Interviewer: The target is a HEPN domain-containing protein from Oscillatoriaceae, with this sequence: MIHAGISELRRAFHAHRNAATKTSGITYYLLLFYAAECGLKSIYLKENNLQKTDLIQDQAMLSQYGHNLNTWVKQVNTYPNKIEEAPHFHIEDGSNLDISKAHQAWRYGVRIKEEDEQKLVKWLENLCNWIKGNI

The starting minibinder is: SAAEEFARALRFFERRFQRMLERLEDGDEDDDTFEYYKRNFYHFIADIPKDFDIDDDSELGRLIRRIERLIKRAEKKMRELKRRRRRRSQ

Designer: Every structure here, and every gain, loss or unchanged result, is a computational estimate rather than a measurement.

Interviewer: What does the binder substitution R16H do to complex formation?

Designer: Complex formation is predicted to be disfavoured, so R16 stays. It sits in helix 1, but neither version has a reliable placement on the target, so contacts cannot explain the loss.

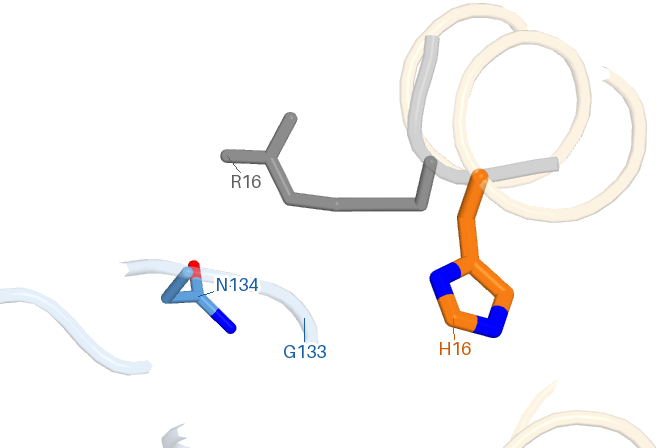
R16H with target G133 and N134, showing the old side chain in gray, the new one in orange and target residues in blue. Only one of the repeated predictions is pictured each time, with dashes for its possible hydrogen bonds; a bond that most other predictions lack is treated as absent in the text.

Interviewer: If the binder carried A9N and F13Y, would predicted binding get stronger?

Designer: No, it is expected to weaken. With both helix 1 substitutions the binding mode remains uncertain, and I cannot separate their effects. The starting design is still the current lead.

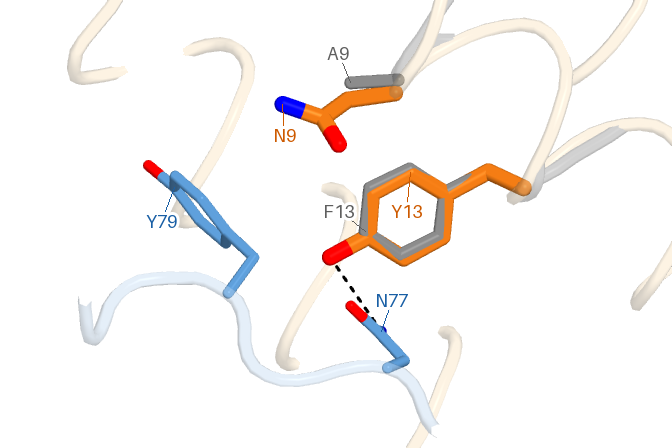
A9N and F13Y with target N77 and Y79, the old binder laid onto the new pose.

Interviewer: Does D28A weaken or strengthen the modelled grip?

Designer: It is predicted to weaken it. A binder loop loses a negative charge, but without a trustworthy pose I cannot assign that charge a partner.

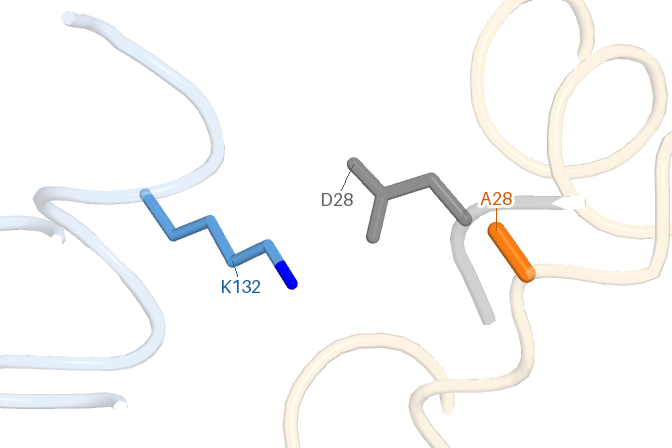
D28A with target K132.

Interviewer: Is predicted binding preserved, improved or reduced following R39L?

Designer: Preserved, by the estimate. Trading a positive charge for a hydrophobic side chain in helix 2 leaves the placement unresolved, and the current lead keeps R39.

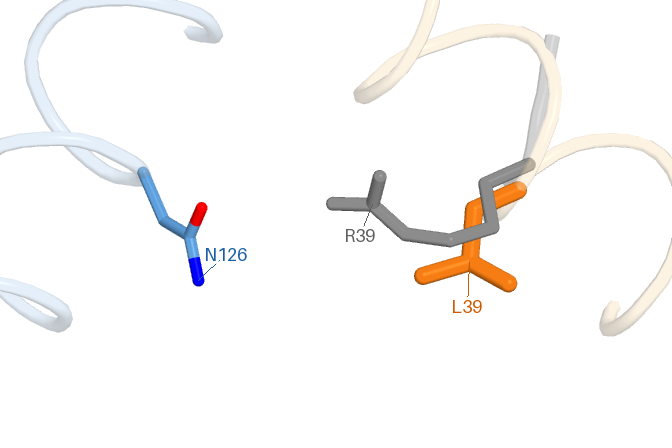
R39L with target N126.

Interviewer: How is binding affected by N40Q?

Designer: Positively, in the prediction, and this mutant becomes the current lead. A defined pose emerges, with Q40 in helix 2 resting against target N81 and hydrogen bonding to it and to the backbone of target K82. The extra methylene may position the amide better in this design.

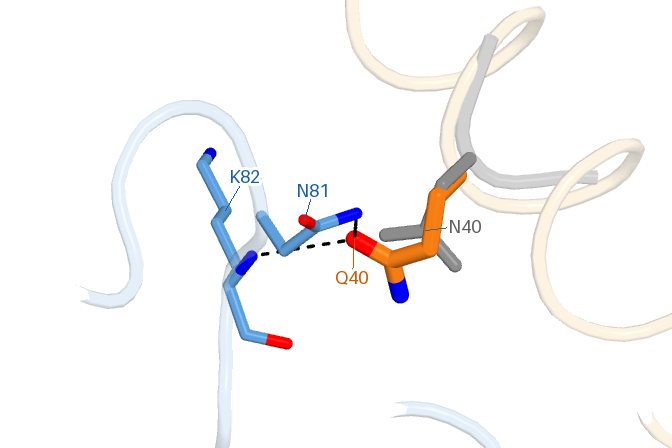
N40Q with target N81 and K82.

Interviewer: Tell me whether F44W leaves predicted binding better or worse than the current lead.

Designer: Worse, as computed. F44 in helix 2 lies against target P80, whereas the tryptophan mutant has no dependable pose. Aromatic rings pair well with proline, but the larger indole may not fit here.

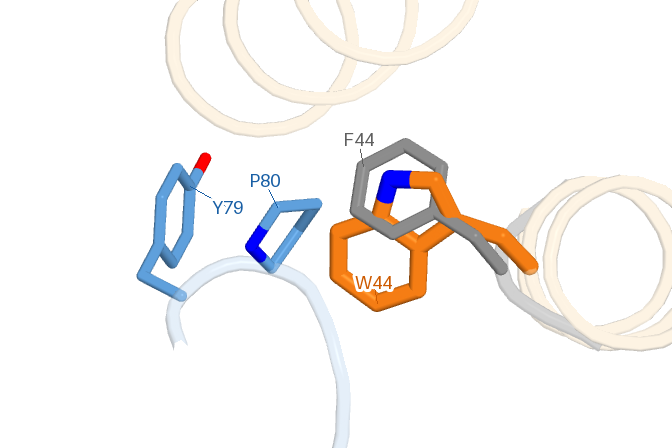
F44W with target Y79 and P80.

Interviewer: Predict the effect of F44Q on complex formation.

Designer: It is predicted to be strongly disfavoured. The ring touching target P80 gives way to a flexible amide, and the pose becomes uncertain. Both results suggest that this position suits a nonpolar ring of moderate size, so F44 stays.

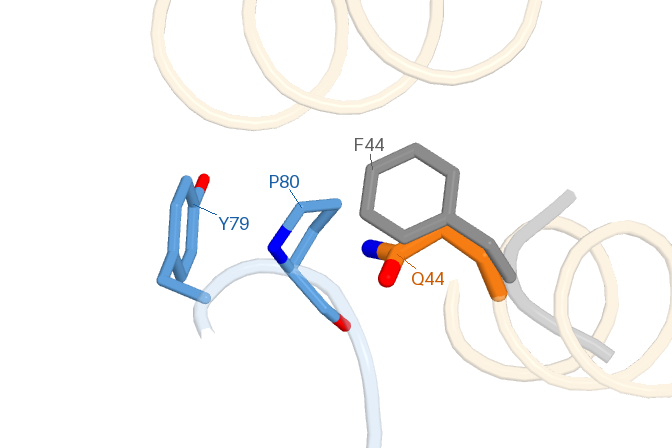
F44Q with target Y79 and P80.

Interviewer: With A9F and D32T, would modelled binding get stronger?

Designer: No, it is expected to weaken greatly. A9 in helix 1 nestles against target Y79 and P80, while D32 in helix 2 hydrogen bonds through its backbone to target N129. The mutant cannot be placed reliably. Phenylalanine might crowd the target loop, but either substitution could be responsible.

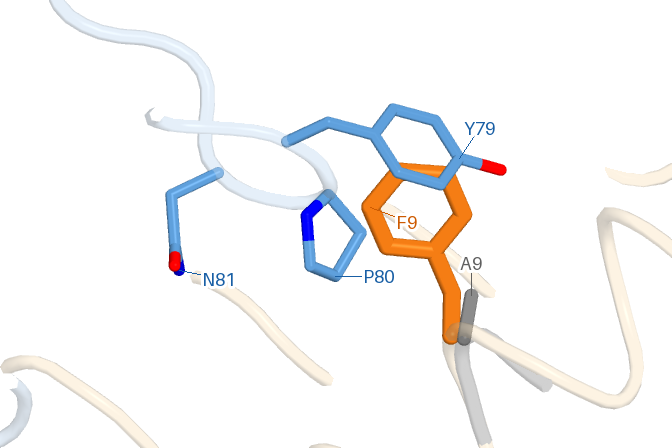
A9F with target Y79, P80 and N81, the mutant laid onto the earlier design's pose.

Interviewer: Does Y37K loosen or tighten the predicted grip?

Designer: It loosens the computed grip sharply. Y37 in helix 2 covers target W130 and G133, and hydrogen bonds to the W130 backbone and to N134. Lysine leaves no clear pose, probably because a flexible, charged chain replaces a broad aromatic surface poorly.

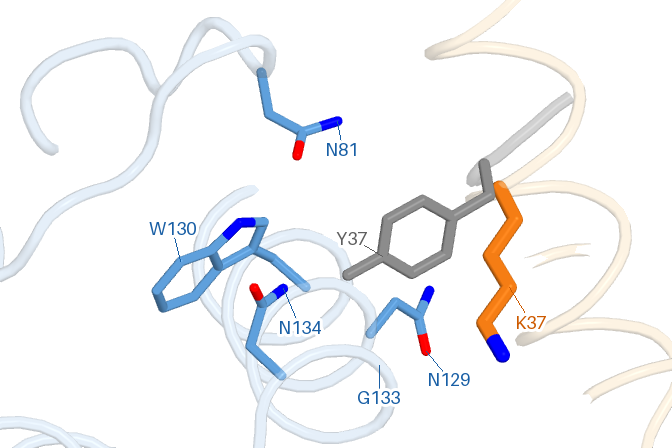
Y37K with target W130, G133 and N134, the mutant laid onto the earlier design's pose.

Interviewer: Following Q40M, is modelled binding preserved, improved or reduced?

Designer: Greatly reduced, in the prediction, and the placement becomes unreliable. Methionine is about as long as glutamine but cannot reproduce its hydrogen bonds to target N81 and the K82 backbone. That suggests polarity matters here.

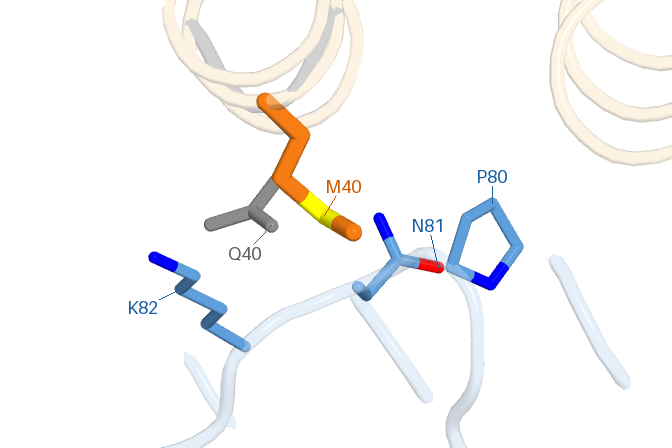
Q40M with target P80, N81 and K82, the mutant laid onto the earlier design's pose.

Interviewer: How does Y36A affect binding?

Designer: Very negatively, by the estimate. Y36 in helix 2 lies across target N126, N129 and W130. Alanine presumably leaves that surface uncovered, and no convincing pose remains. The current lead still carries only N40Q.

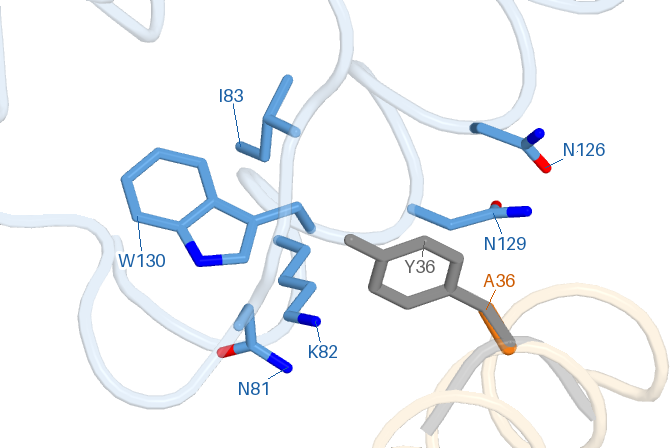
Y36A with target N126, N129 and W130, the mutant laid onto the earlier design's pose.

Interviewer: Is predicted binding better or worse with R23W than in the current lead?

Designer: Far better, as modelled, so W23 is carried forward. R23 in helix 1 puts a positive charge near target K132, whereas tryptophan rests against that lysine, plausibly replacing repulsion with useful packing. Elsewhere, binder R19 gains hydrogen bonds to the target backbone at G133 and I135, and binder D28 gains a salt bridge with K132.

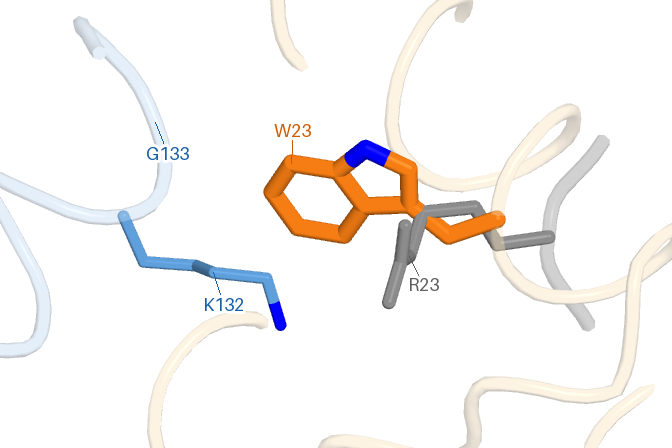
R23W with target K132 and G133.

Interviewer: What do you predict for complex formation with F12Y and F13Y?

Designer: It is predicted to be favoured, and both join the current lead. These helix 1 rings keep their packing, position 12 against target P80 and N81, and position 13 against P80. Y12 adds hydrogen bonds to target N81 and N134, and Y13 to N81. Meanwhile, binder R16 loses its bond to N134, and binder Q40 its packing against N81.

The hydroxyls seem to suit these target amides, though neither substitution can take sole credit. F13Y also appears in the earlier losing pair with A9N, so a pair's result is no verdict on each member.

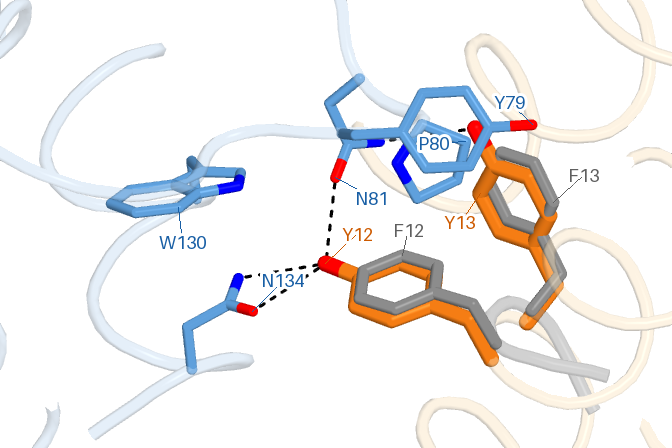
F12Y and F13Y with target P80, N81 and N134.

Interviewer: If the binder carried R16K, would predicted binding strengthen?

Designer: No, it is expected to stay about the same. Either helix 1 residue touches target G133 and hydrogen bonds to its backbone. A long, positive donor may be enough, which would also fit histidine's poorer showing in the starting design. R16 stays.

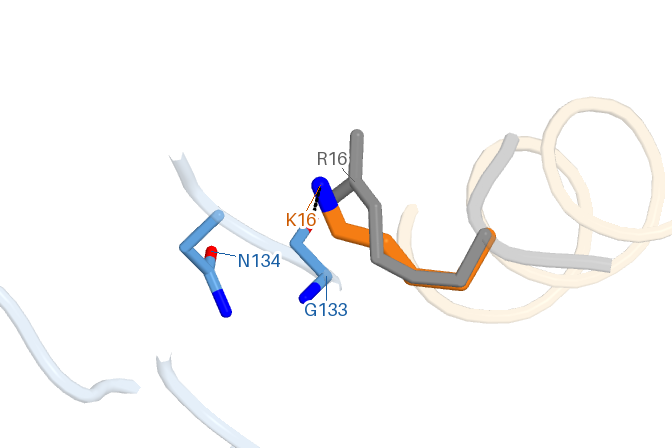
R16K with target G133 and N134.

Interviewer: Do E5K, A9G and Y37F together weaken or strengthen the modelled grip?

Designer: They are predicted to strengthen it, and all are kept. In helix 1, K5 retains the hydrogen bond from its backbone to target Y79 and adds packing against that residue. G9 only grazes target Y79 and P80, where alanine fits closely. In helix 2, F37 gives up tyrosine's hydrogen bonds but still covers target W130 and G133, and binder F44 gains contact with Y79.

I cannot apportion the gain, but the hydroxyl at position 37 appears dispensable in this combination.

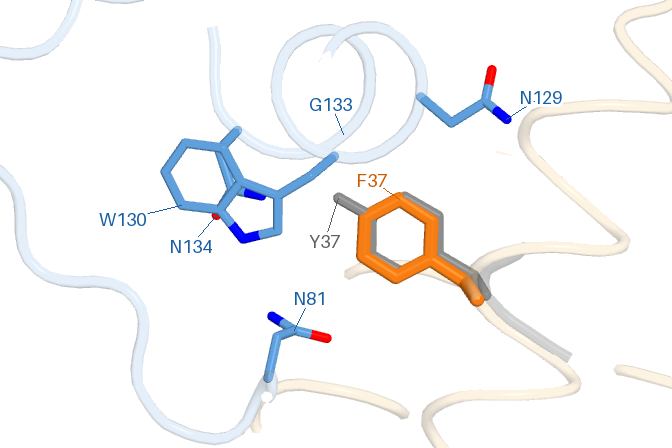
Y37F with target W130, G133 and N134.

Interviewer: Does Q40S preserve, improve or reduce predicted binding?

Designer: It is expected to preserve it. In the current lead, Q40 touches target N81 and hydrogen bonds to the K82 backbone, while serine bonds to N81 instead. A short polar residue thus seems adequate in this background, so length alone does not explain glutamine's earlier advantage over asparagine. Q40 stays.

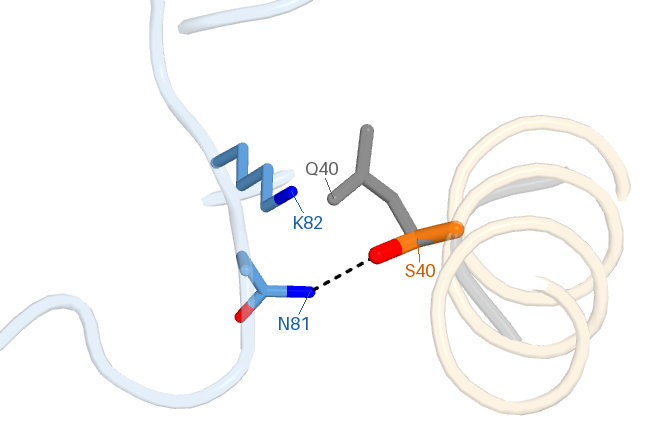
Q40S with target N81 and K82.

Interviewer: How is binding affected by D30A, Y36F and F37I?

Designer: The predicted effect is strongly negative. In the binder loop, D30A removes salt bridges with target R17 and K132. F36 maintains the packing against target N126, N129 and W130, but I37 loses the ring's hold on W130 and G133 and finds no lasting contact.

Binder D31 now pairs with target K132, and D32 with R17 and K132, apparently without making up the loss. Binder Y12 also loses packing against target N81 and N134, and binder R16 loses its bond to the G133 backbone. D30A and F37I are the likelier causes, though neither is isolated.

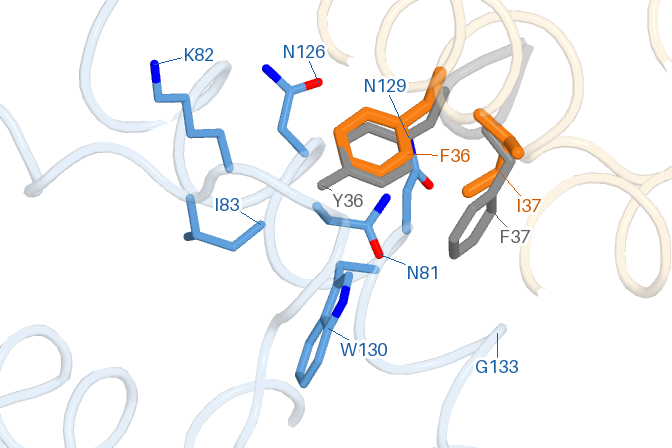
Y36F and F37I with target N126, N129, W130 and G133.

Interviewer: Tell me whether F6M with D32I leaves modelled binding better or worse than the current lead.

Designer: Worse, by the prediction, so neither is kept. Position 6 in helix 1 only brushes target Y79 either way. I32 makes slight contact with target N129 in place of the backbone hydrogen bond, and binder R39 loses its bond to target N126. Isoleucine has the same backbone groups, so a local shift may be involved, but F6M could also contribute.

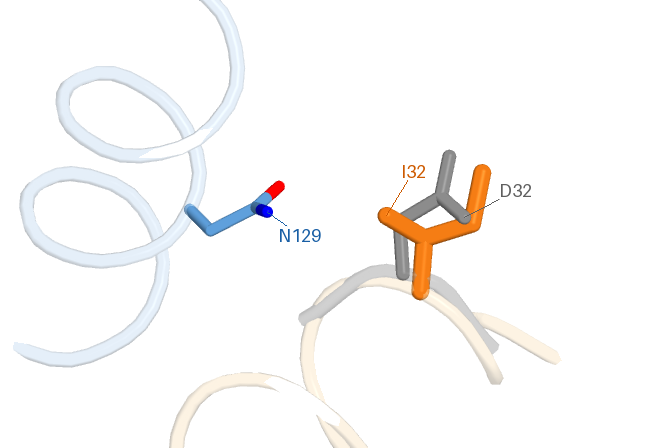
D32I with target N129.

Interviewer: Which design is best overall?

Designer: The one carrying E5K, A9G, F12Y, F13Y, R23W, Y37F and N40Q. It is predicted to bind far better than the start, with a confidently modelled interface.

Its sequence is: SAAEKFARGLRYYERRFQRMLEWLEDGDEDDDTFEYFKRQFYHFIADIPKDFDIDDDSELGRLIRRIERLIKRAEKKMRELKRRRRRRSQ

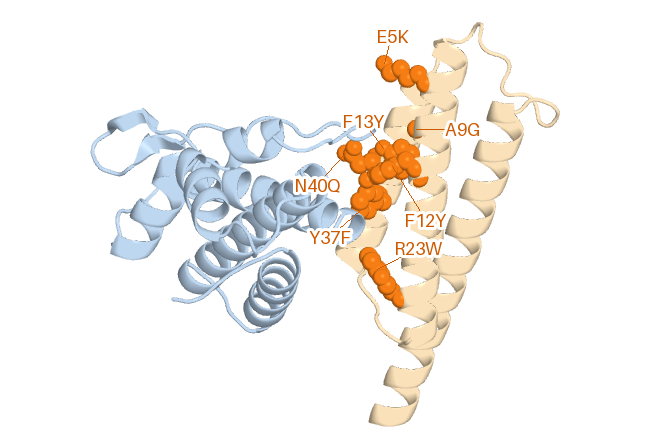
The final complex, with the target pale blue, the binder pale orange and side chains that differ from the start as orange spheres.

Interviewer: What does this target want from a binder?

Designer: The predictions favour aromatic packing on two patches, supported by polar contacts. At the target loop from Y79 to K82, they favour tyrosines at binder positions 12 and 13, phenylalanine at 44, and a hydrogen bonding residue such as glutamine or serine at 40. Position 9 probably needs to stay small. Binder K5 lies against target Y79, and binder D47 pairs with target K82, although no mutant tests that salt bridge.

Along the target helix from N126 to N134, they favour rings at binder positions 36 and 37, tryptophan at 23 against target K132, and arginine or lysine at 16 reaching the G133 backbone, which binder R19 also engages. An acidic residue at binder position 30 appears to complement target R17 and K132.

The predictions argue against a positive charge at position 23, alanine at 36, lysine at 37, methionine at 40, and either tryptophan or glutamine at 44. They also suggest caution with bulk at 9, isoleucine at 37 and replacing D30 or D32, though that evidence comes only from combined substitutions.